The target was an immunoglobulin domain-containing protein from Cyprinoidei.

Target sequence: MKRKSVKEGESVTLDPGVRNPDDVMRWYFKDILIAKITGDQSQICTDVQCEERFRDRLKLDKKTGSLTIMNIRDTDTGLYELQFSICRFSIIRSFCVSDTAWIRLQLPAHREL

Starting minibinder sequence: SVSAYLRLEYPPDTTLDDFRELYEVLERLVEEYKDDPELFRNWKRLLDYARAMVEEMEREAAAAQ

Predicted complex (target, then binder):
Amino acid sequence: MKRKSVKEGESVTLDPGVRNPDDVMRWYFKDILIAKITGDQSQICTDVQCEERFRDRLKLDKKTGSLTIMNIRDTDTGLYELQFSICRFSIIRSFCVSDTAWIRLQLPAHREL
Amino acid sequence: SVSAYLRLEYPPDTTLDDFRELYEVLERLVEEYKDDPELFRNWKRLLDYARAMVEEMEREAAAAQ
Repeated sequence: MKRKSVKEGESVTLDPGVRNPDDVMRWYFKDILIAKITGDQSQICTDVQCEERFRDRLKLDKKTGSLTIMNIRDTDTGLYELQFSICRFSIIRSFCVSDTAWIRLQLPAHREL
Repeated sequence: SVSAYLRLEYPPDTTLDDFRELYEVLERLVEEYKDDPELFRNWKRLLDYARAMVEEMEREAAAAQ
């Protein structure tokens, strides 16, 4: 698990690590859907909760699926998740964004890899 | 700081054939990311997990014969 310091006011980019995904890719922050990529189309911050928290500070690269949080604030710290499917399997990349410490989250029914 | 990790979720009724399909897809992903050591390592761990599940389920199927 790699860590980088994130200072208030800077941008952070989260990389999904998948090229040309075959399925819908979804980004979540604390269980709020904040971005969705479907083939060559994308949606960013369409939920009221997302708009109130991020407004125009989110950018989504449709080609890579990378999510950028601009002008980061202390309230942006927490769990970000990218989700997509391979067959009946759900692949989840979890990103713990923090100022000073990292948080590791595991679901009890799943093997940590 | 940003910490990242990867996990796999699946229903409890997932079958041997399902894991075989997963293994095939993961082989392509591992090859695709072979030039990025961190991503390769993460996808390789998933590939190894799928292979272990296939082998285990094949042993269980053989024992039931």

All structures and binding outcomes described here were predicted by computation, and none was measured in an assay.

## Variant 1: positions 3 and 5

Replacing S with H at position 3 and Y with S at position 5 increased predicted affinity. Both sites, in the binder's strand, kept their backbone hydrogen bonds to target C96 and S94 but lost packing against target M1. That packing was apparently dispensable, although neither replacement could be credited alone. This variant became the parent sequence.

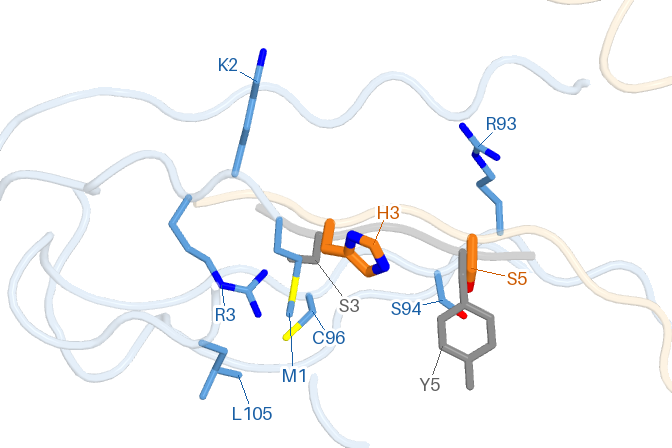
S to H at position 3 and Y to S at position 5 near target M1, S94 and C96, with old side chains gray, new ones orange and target residues blue. These views use one predicted model apiece and draw its polar contacts as dashes; the text goes by what most predictions agree on, which may be fewer bonds.

## Variant 2: positions 8 and 10

With L to V at position 8 and Y to M at position 10, computed binding stayed about level. Binder V8 touched target F89 as well as I91, and M10 took over the tyrosine's contact with F89. These nonpolar side chains seemed adequate substitutes, but the parent sequence was kept.

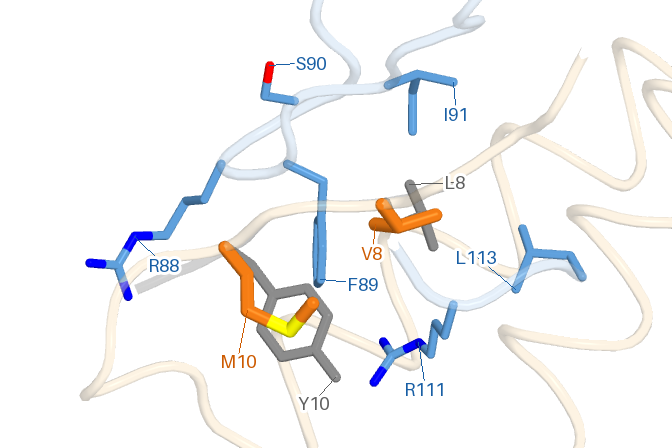
L to V at position 8 and Y to M at position 10, beside target F89 and I91.

## Variant 3: position 6

The modelled interaction grew stronger with L to M at position 6. Both side chains lay against target R93, so the local contacts did not explain the gain. Farther away, binder E32 formed a salt bridge with target R19, and Y33 a hydrogen bond to the backbone of target V18. Flexible methionine may have let the binder settle differently. The replacement was carried forward.

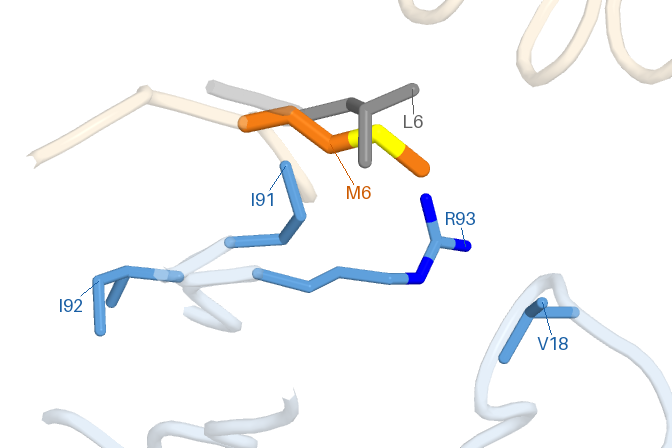
L to M at position 6, near target I91 and R93.

## Variant 4: positions 18 and 38

Combining D to F at position 18 with E to Q at position 38 sharply decreased predicted affinity. In the parent sequence, these helix residues formed salt bridges with target R88 and R93, respectively. Neither replacement carried a negative charge, a plausible cause, but the variant could not be placed reliably enough to read its contacts.

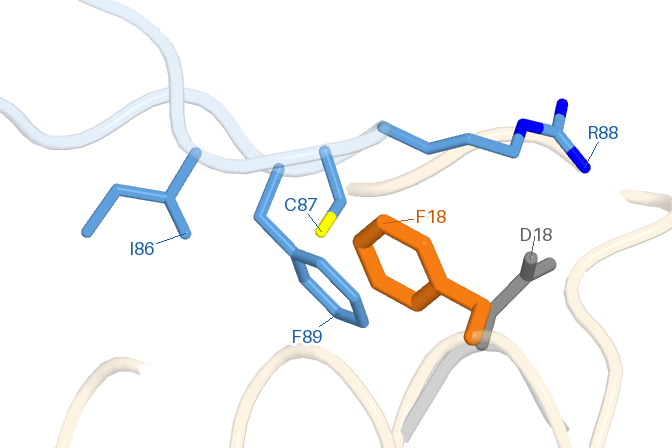
D to F at position 18, overlaid on the parent sequence's pose near target R88 and F89.

## Variant 5: position 25

Computed binding went down after V to S at position 25. From the binder's first helix, valine had rested against target I86, whereas serine only grazed I86 and C87. A small polar group was probably a poor cover for this hydrophobic spot.

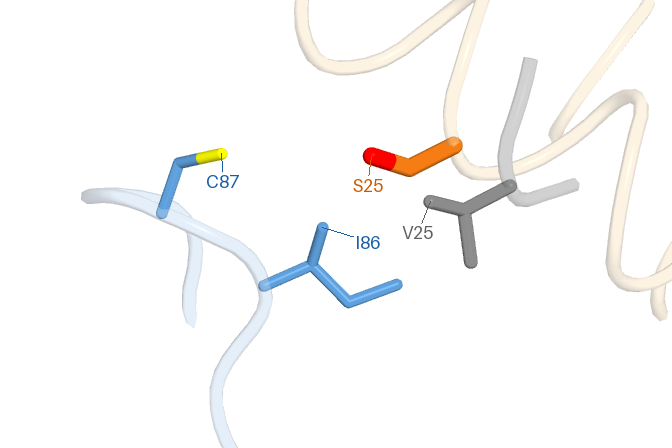
V to S at position 25, opposite target I86 and C87.

## Variant 6: position 49

Y to F at position 49 left predicted affinity essentially unchanged. Neither ring, in the binder's second helix, made a lasting contact with the target, so removing the hydroxyl presumably mattered little. The replacement was not retained.

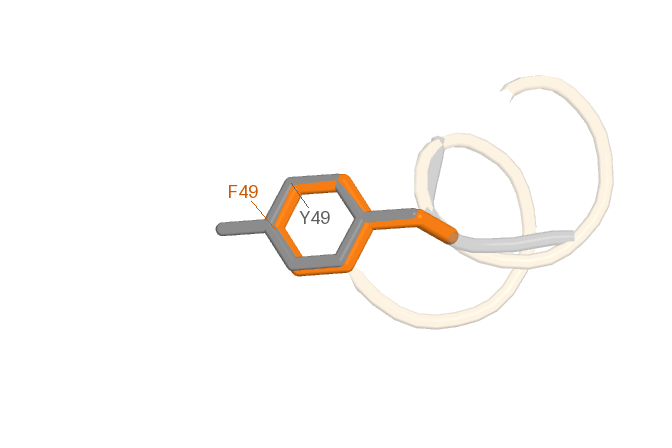
Y to F at position 49, with no target residue near enough to be drawn.

## Variant 7: positions 1 and 3

After S to A at position 1 and H to W at position 3, the modelled interaction was about as strong as before. Backbone hydrogen bonds to target K4, S98 and C96 persisted, and binder W3 added packing on target M1. This end of the strand seemed to rely mainly on its backbone. The parent sequence stood.

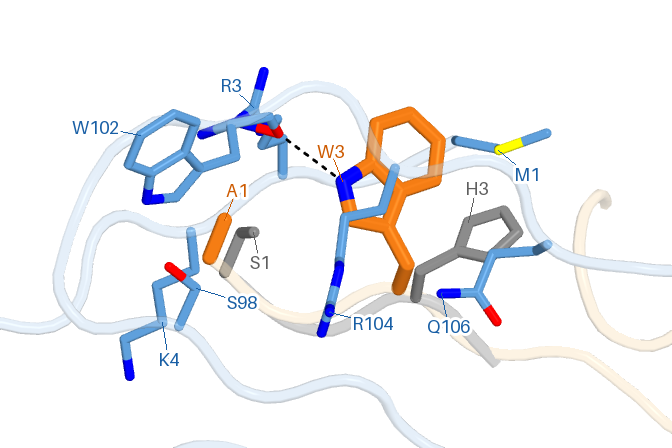
S to A at position 1 and H to W at position 3, near target M1, K4 and S98.

## Variant 8: positions 1, 13, 29 and 38

Together, S to T at position 1, D to K at position 13, L to G at position 29 and E to G at position 38 decreased predicted affinity. The binder lost the salt bridges from D13 to target R88 and from E38 to target R93, along with a backbone hydrogen bond to target K4. Glycine also tends to destabilize helices, so several causes were possible.

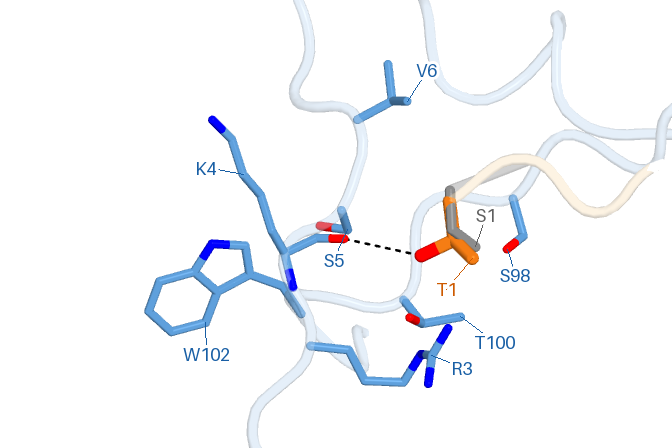
S to T at position 1, near target K4 and S98.

## Variant 9: positions 2, 3, 7 and 14

V to I at position 2, H to N at position 3, R to E at position 7 and T to V at position 14 left computed binding much the same. Binder E7 lacked the arginine's salt bridge to target E81 but kept the backbone bond to I92. New packing, by binder I2 on target V12 and binder V14 on target R88, may have compensated. None was adopted.

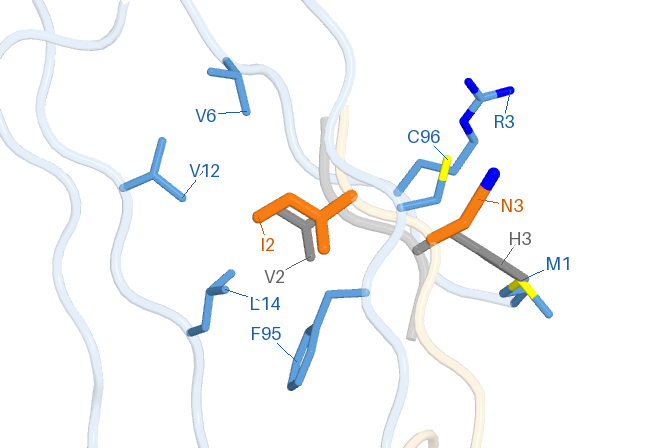
V to I at position 2 and H to N at position 3, near target M1, V12, L14 and F95.

## Variant 10: position 2

On its own, V to I at position 2 made no appreciable difference to predicted affinity. Isoleucine kept target L14 and F95 as neighbours and traded V97 for V12. Either branched side chain appeared to suit this hydrophobic patch, and valine stayed.

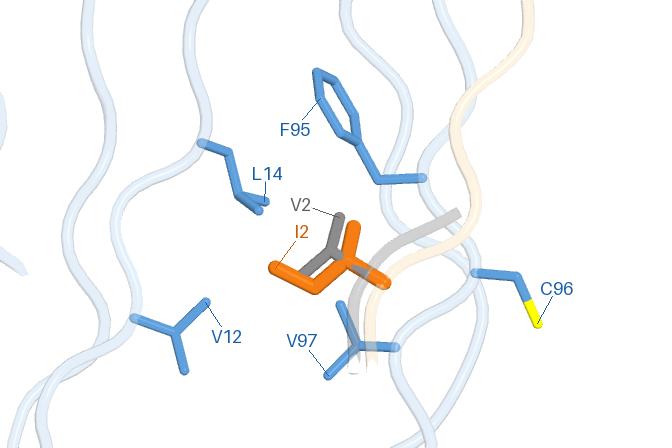
V to I at position 2, among target V12, L14, F95 and V97.

## Variant 11: position 32

The modelled interaction held steady with E to W at position 32. A salt bridge to target R19 gave way to packing against the same residue. Arginine can partner either a carboxylate or an aromatic ring, which may explain the even exchange. The parent sequence was unchanged.

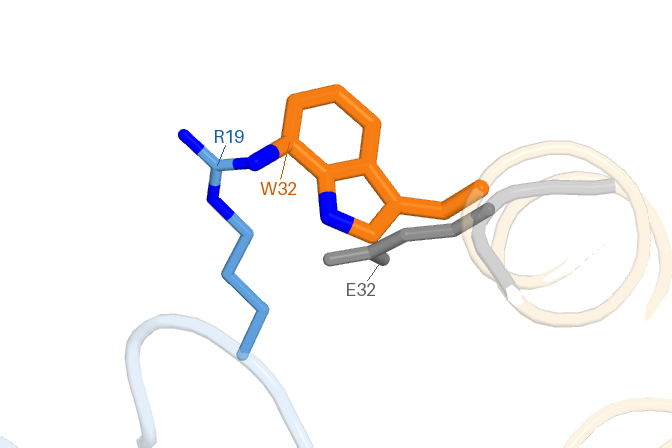
E to W at position 32, beside target R19.

## Variant 12: position 8

L to Y at position 8 made the modelled interaction much weaker. Leucine had contacted target F89, and tyrosine reached both F89 and I91, but binder W43 lost I91 and the bridge from binder E32 to target R19 disappeared. Since valine had been tolerated, the bulky ring probably crowded this site.

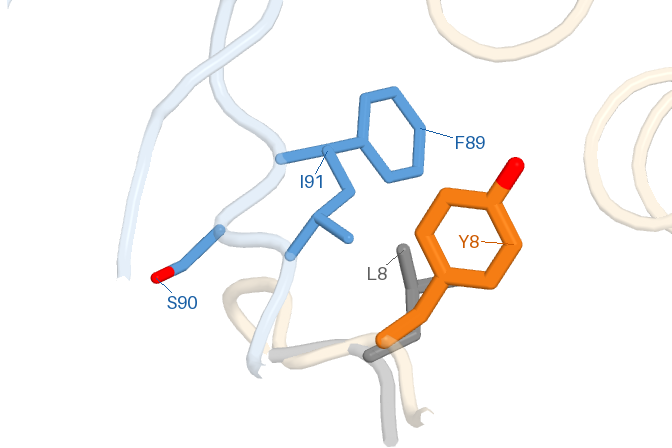
L to Y at position 8, next to target F89 and I91.

## Variant 13: positions 11, 19, 29 and 49

Computed binding went up with P to S at position 11, F to W at position 19, L to Y at position 29 and Y to F at position 49. Where leucine had scarcely reached the target, binder Y29 packed against V18 and I86 and hydrogen-bonded to the backbone of R19. Binder W19 kept the contact with target F89, while S11 made no steady contact.

The target's C-terminal segment also joined in, with H110 against binder F49 and A109 against binder R7. The replacement at position 49 had been neutral alone, so the gain probably needed at least one of the others. All four entered the parent sequence.

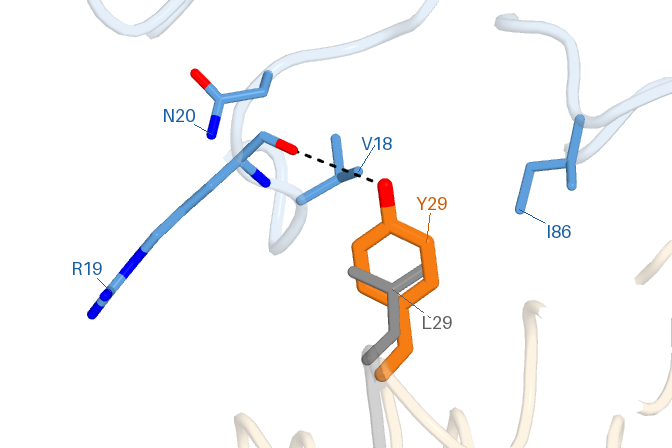
L to Y at position 29, near target V18, R19 and I86.

## Variant 14: positions 10 and 21

Predicted affinity decreased steeply with Y to I at position 10 and E to T at position 21. Binder Y10 had packed on target F89, R111 and E112 and made backbone hydrogen bonds to R111 and L113. Isoleucine held none of these, while binder T21 packed on target C87. Methionine had been tolerated at position 10 before the C-terminal segment was engaged, so losing that segment was a likely, though unisolated, cause.

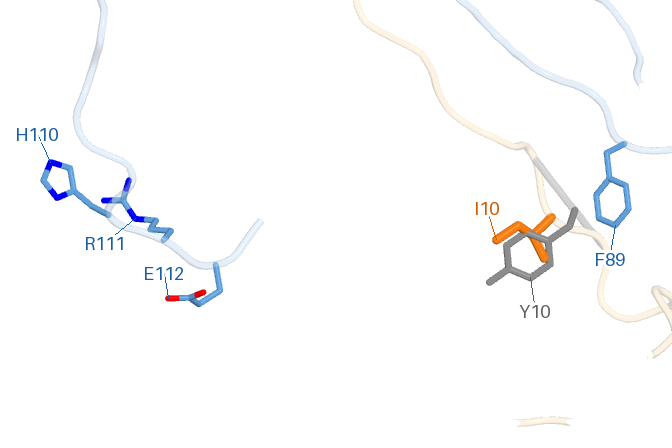
Y to I at position 10, near target F89, R111 and E112.

## Variant 15: positions 7 and 43

R to Y at position 7 with W to L at position 43 sent computed binding far down. Binder Y7 lost the salt bridge to target E81. Binder L43 lost the tryptophan's packing on target V18, F84 and I86 and its hydrogen bond to the G17 backbone. Because variant 9 had tolerated losing the E81 bridge, the missing tryptophan was the likelier cause.

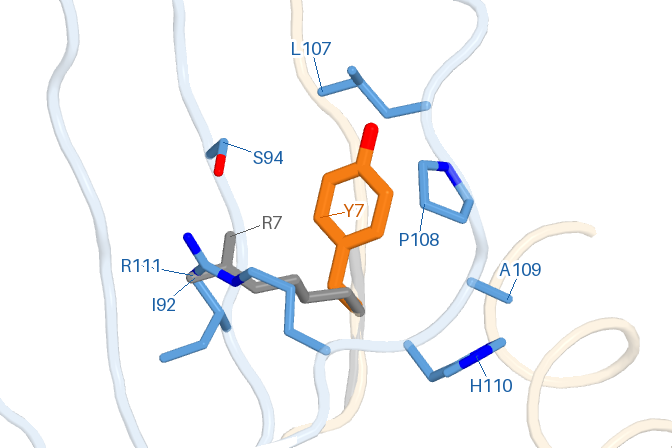
R to Y at position 7, near target I92, A109 and R111.

## Variant 16: positions 5 and 38

The modelled interaction weakened with S to L at position 5 and E to L at position 38. Binder L5 kept the backbone bond to target S94, and E38 had only brushed target R93 in this parent sequence, so local contacts explained little. The start of the strand seemed to loosen, as binder S1 lost its hydrogen bonds to target S98 and T100.

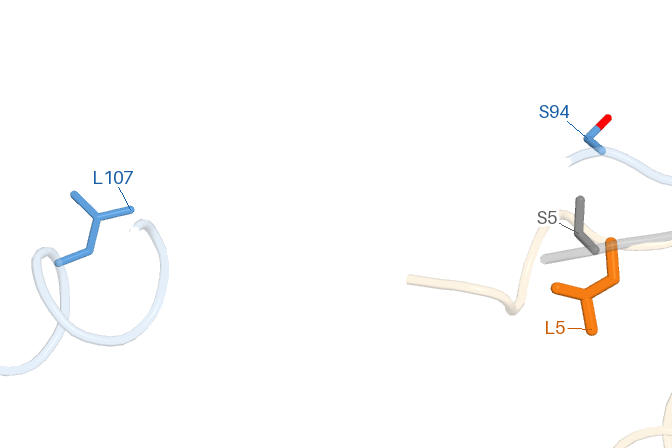
S to L at position 5, near target S94 and L107.

## Variant 17: positions 5, 9, 18 and 33

S to D at position 5, E to P at position 9, D to N at position 18 and Y to S at position 33 greatly decreased predicted affinity. Binder D5 stayed paired with target S94, but P9, lacking an amide hydrogen, lost the backbone bond to target S90, as well as the salt bridge to R111. Binder N18 offered target R88 only a hydrogen bond in place of a salt bridge, and S33 gave up the tyrosine's hold on target G17 to R19. Any of these losses could have contributed.

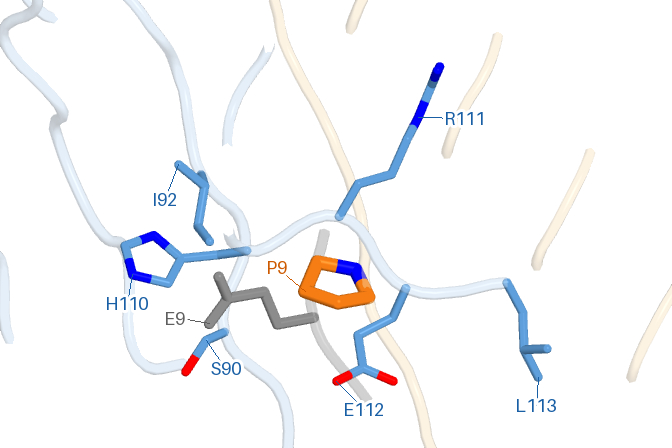
E to P at position 9, near target S90, I92 and R111.

## The final design and the target's preferences

Variant 13 was the best overall. It included the replacements from variants 1 and 3, and its predicted affinity was far higher than that of the starting design, with a confidently modelled interface.

Final sequence: SVHASMRLEYSPDTTLDDWRELYEVLERYVEEYKDDPELFRNWKRLLDFARAMVEEMEREAAAAQ

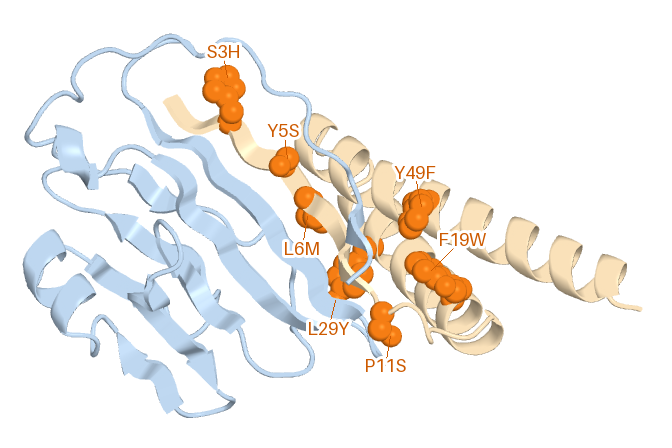
The final complex, with the target pale blue, the binder pale orange and side chains that differ from the start as orange spheres.

The predictions favored a binder strand paired along target S90 to S98, with binder positions 8 and 10 also bonding to the backbone of target A109 to L113. Suitable binder side chains were branched and nonpolar at position 2, small at 5, methionine at 6, aliphatic at 8 and tyrosine at 10.

On the helices, they favored hydrophobic cover for target I86 and F89 from binder W19, L22 and V25, and aromatic hydrogen-bond donors at positions 29, 33 and 43 facing target G17 to R19. Acidic binder residues at 13 and 18 complemented target R88.

The clearest things to avoid were tyrosine at binder position 8 and serine at 25, each of which decreased predicted affinity alone. Evidence from combined replacements also argued against proline in the strand, smaller side chains at 33 and 43, isoleucine at 10, and removing the negative charge at 13, 18 or 38.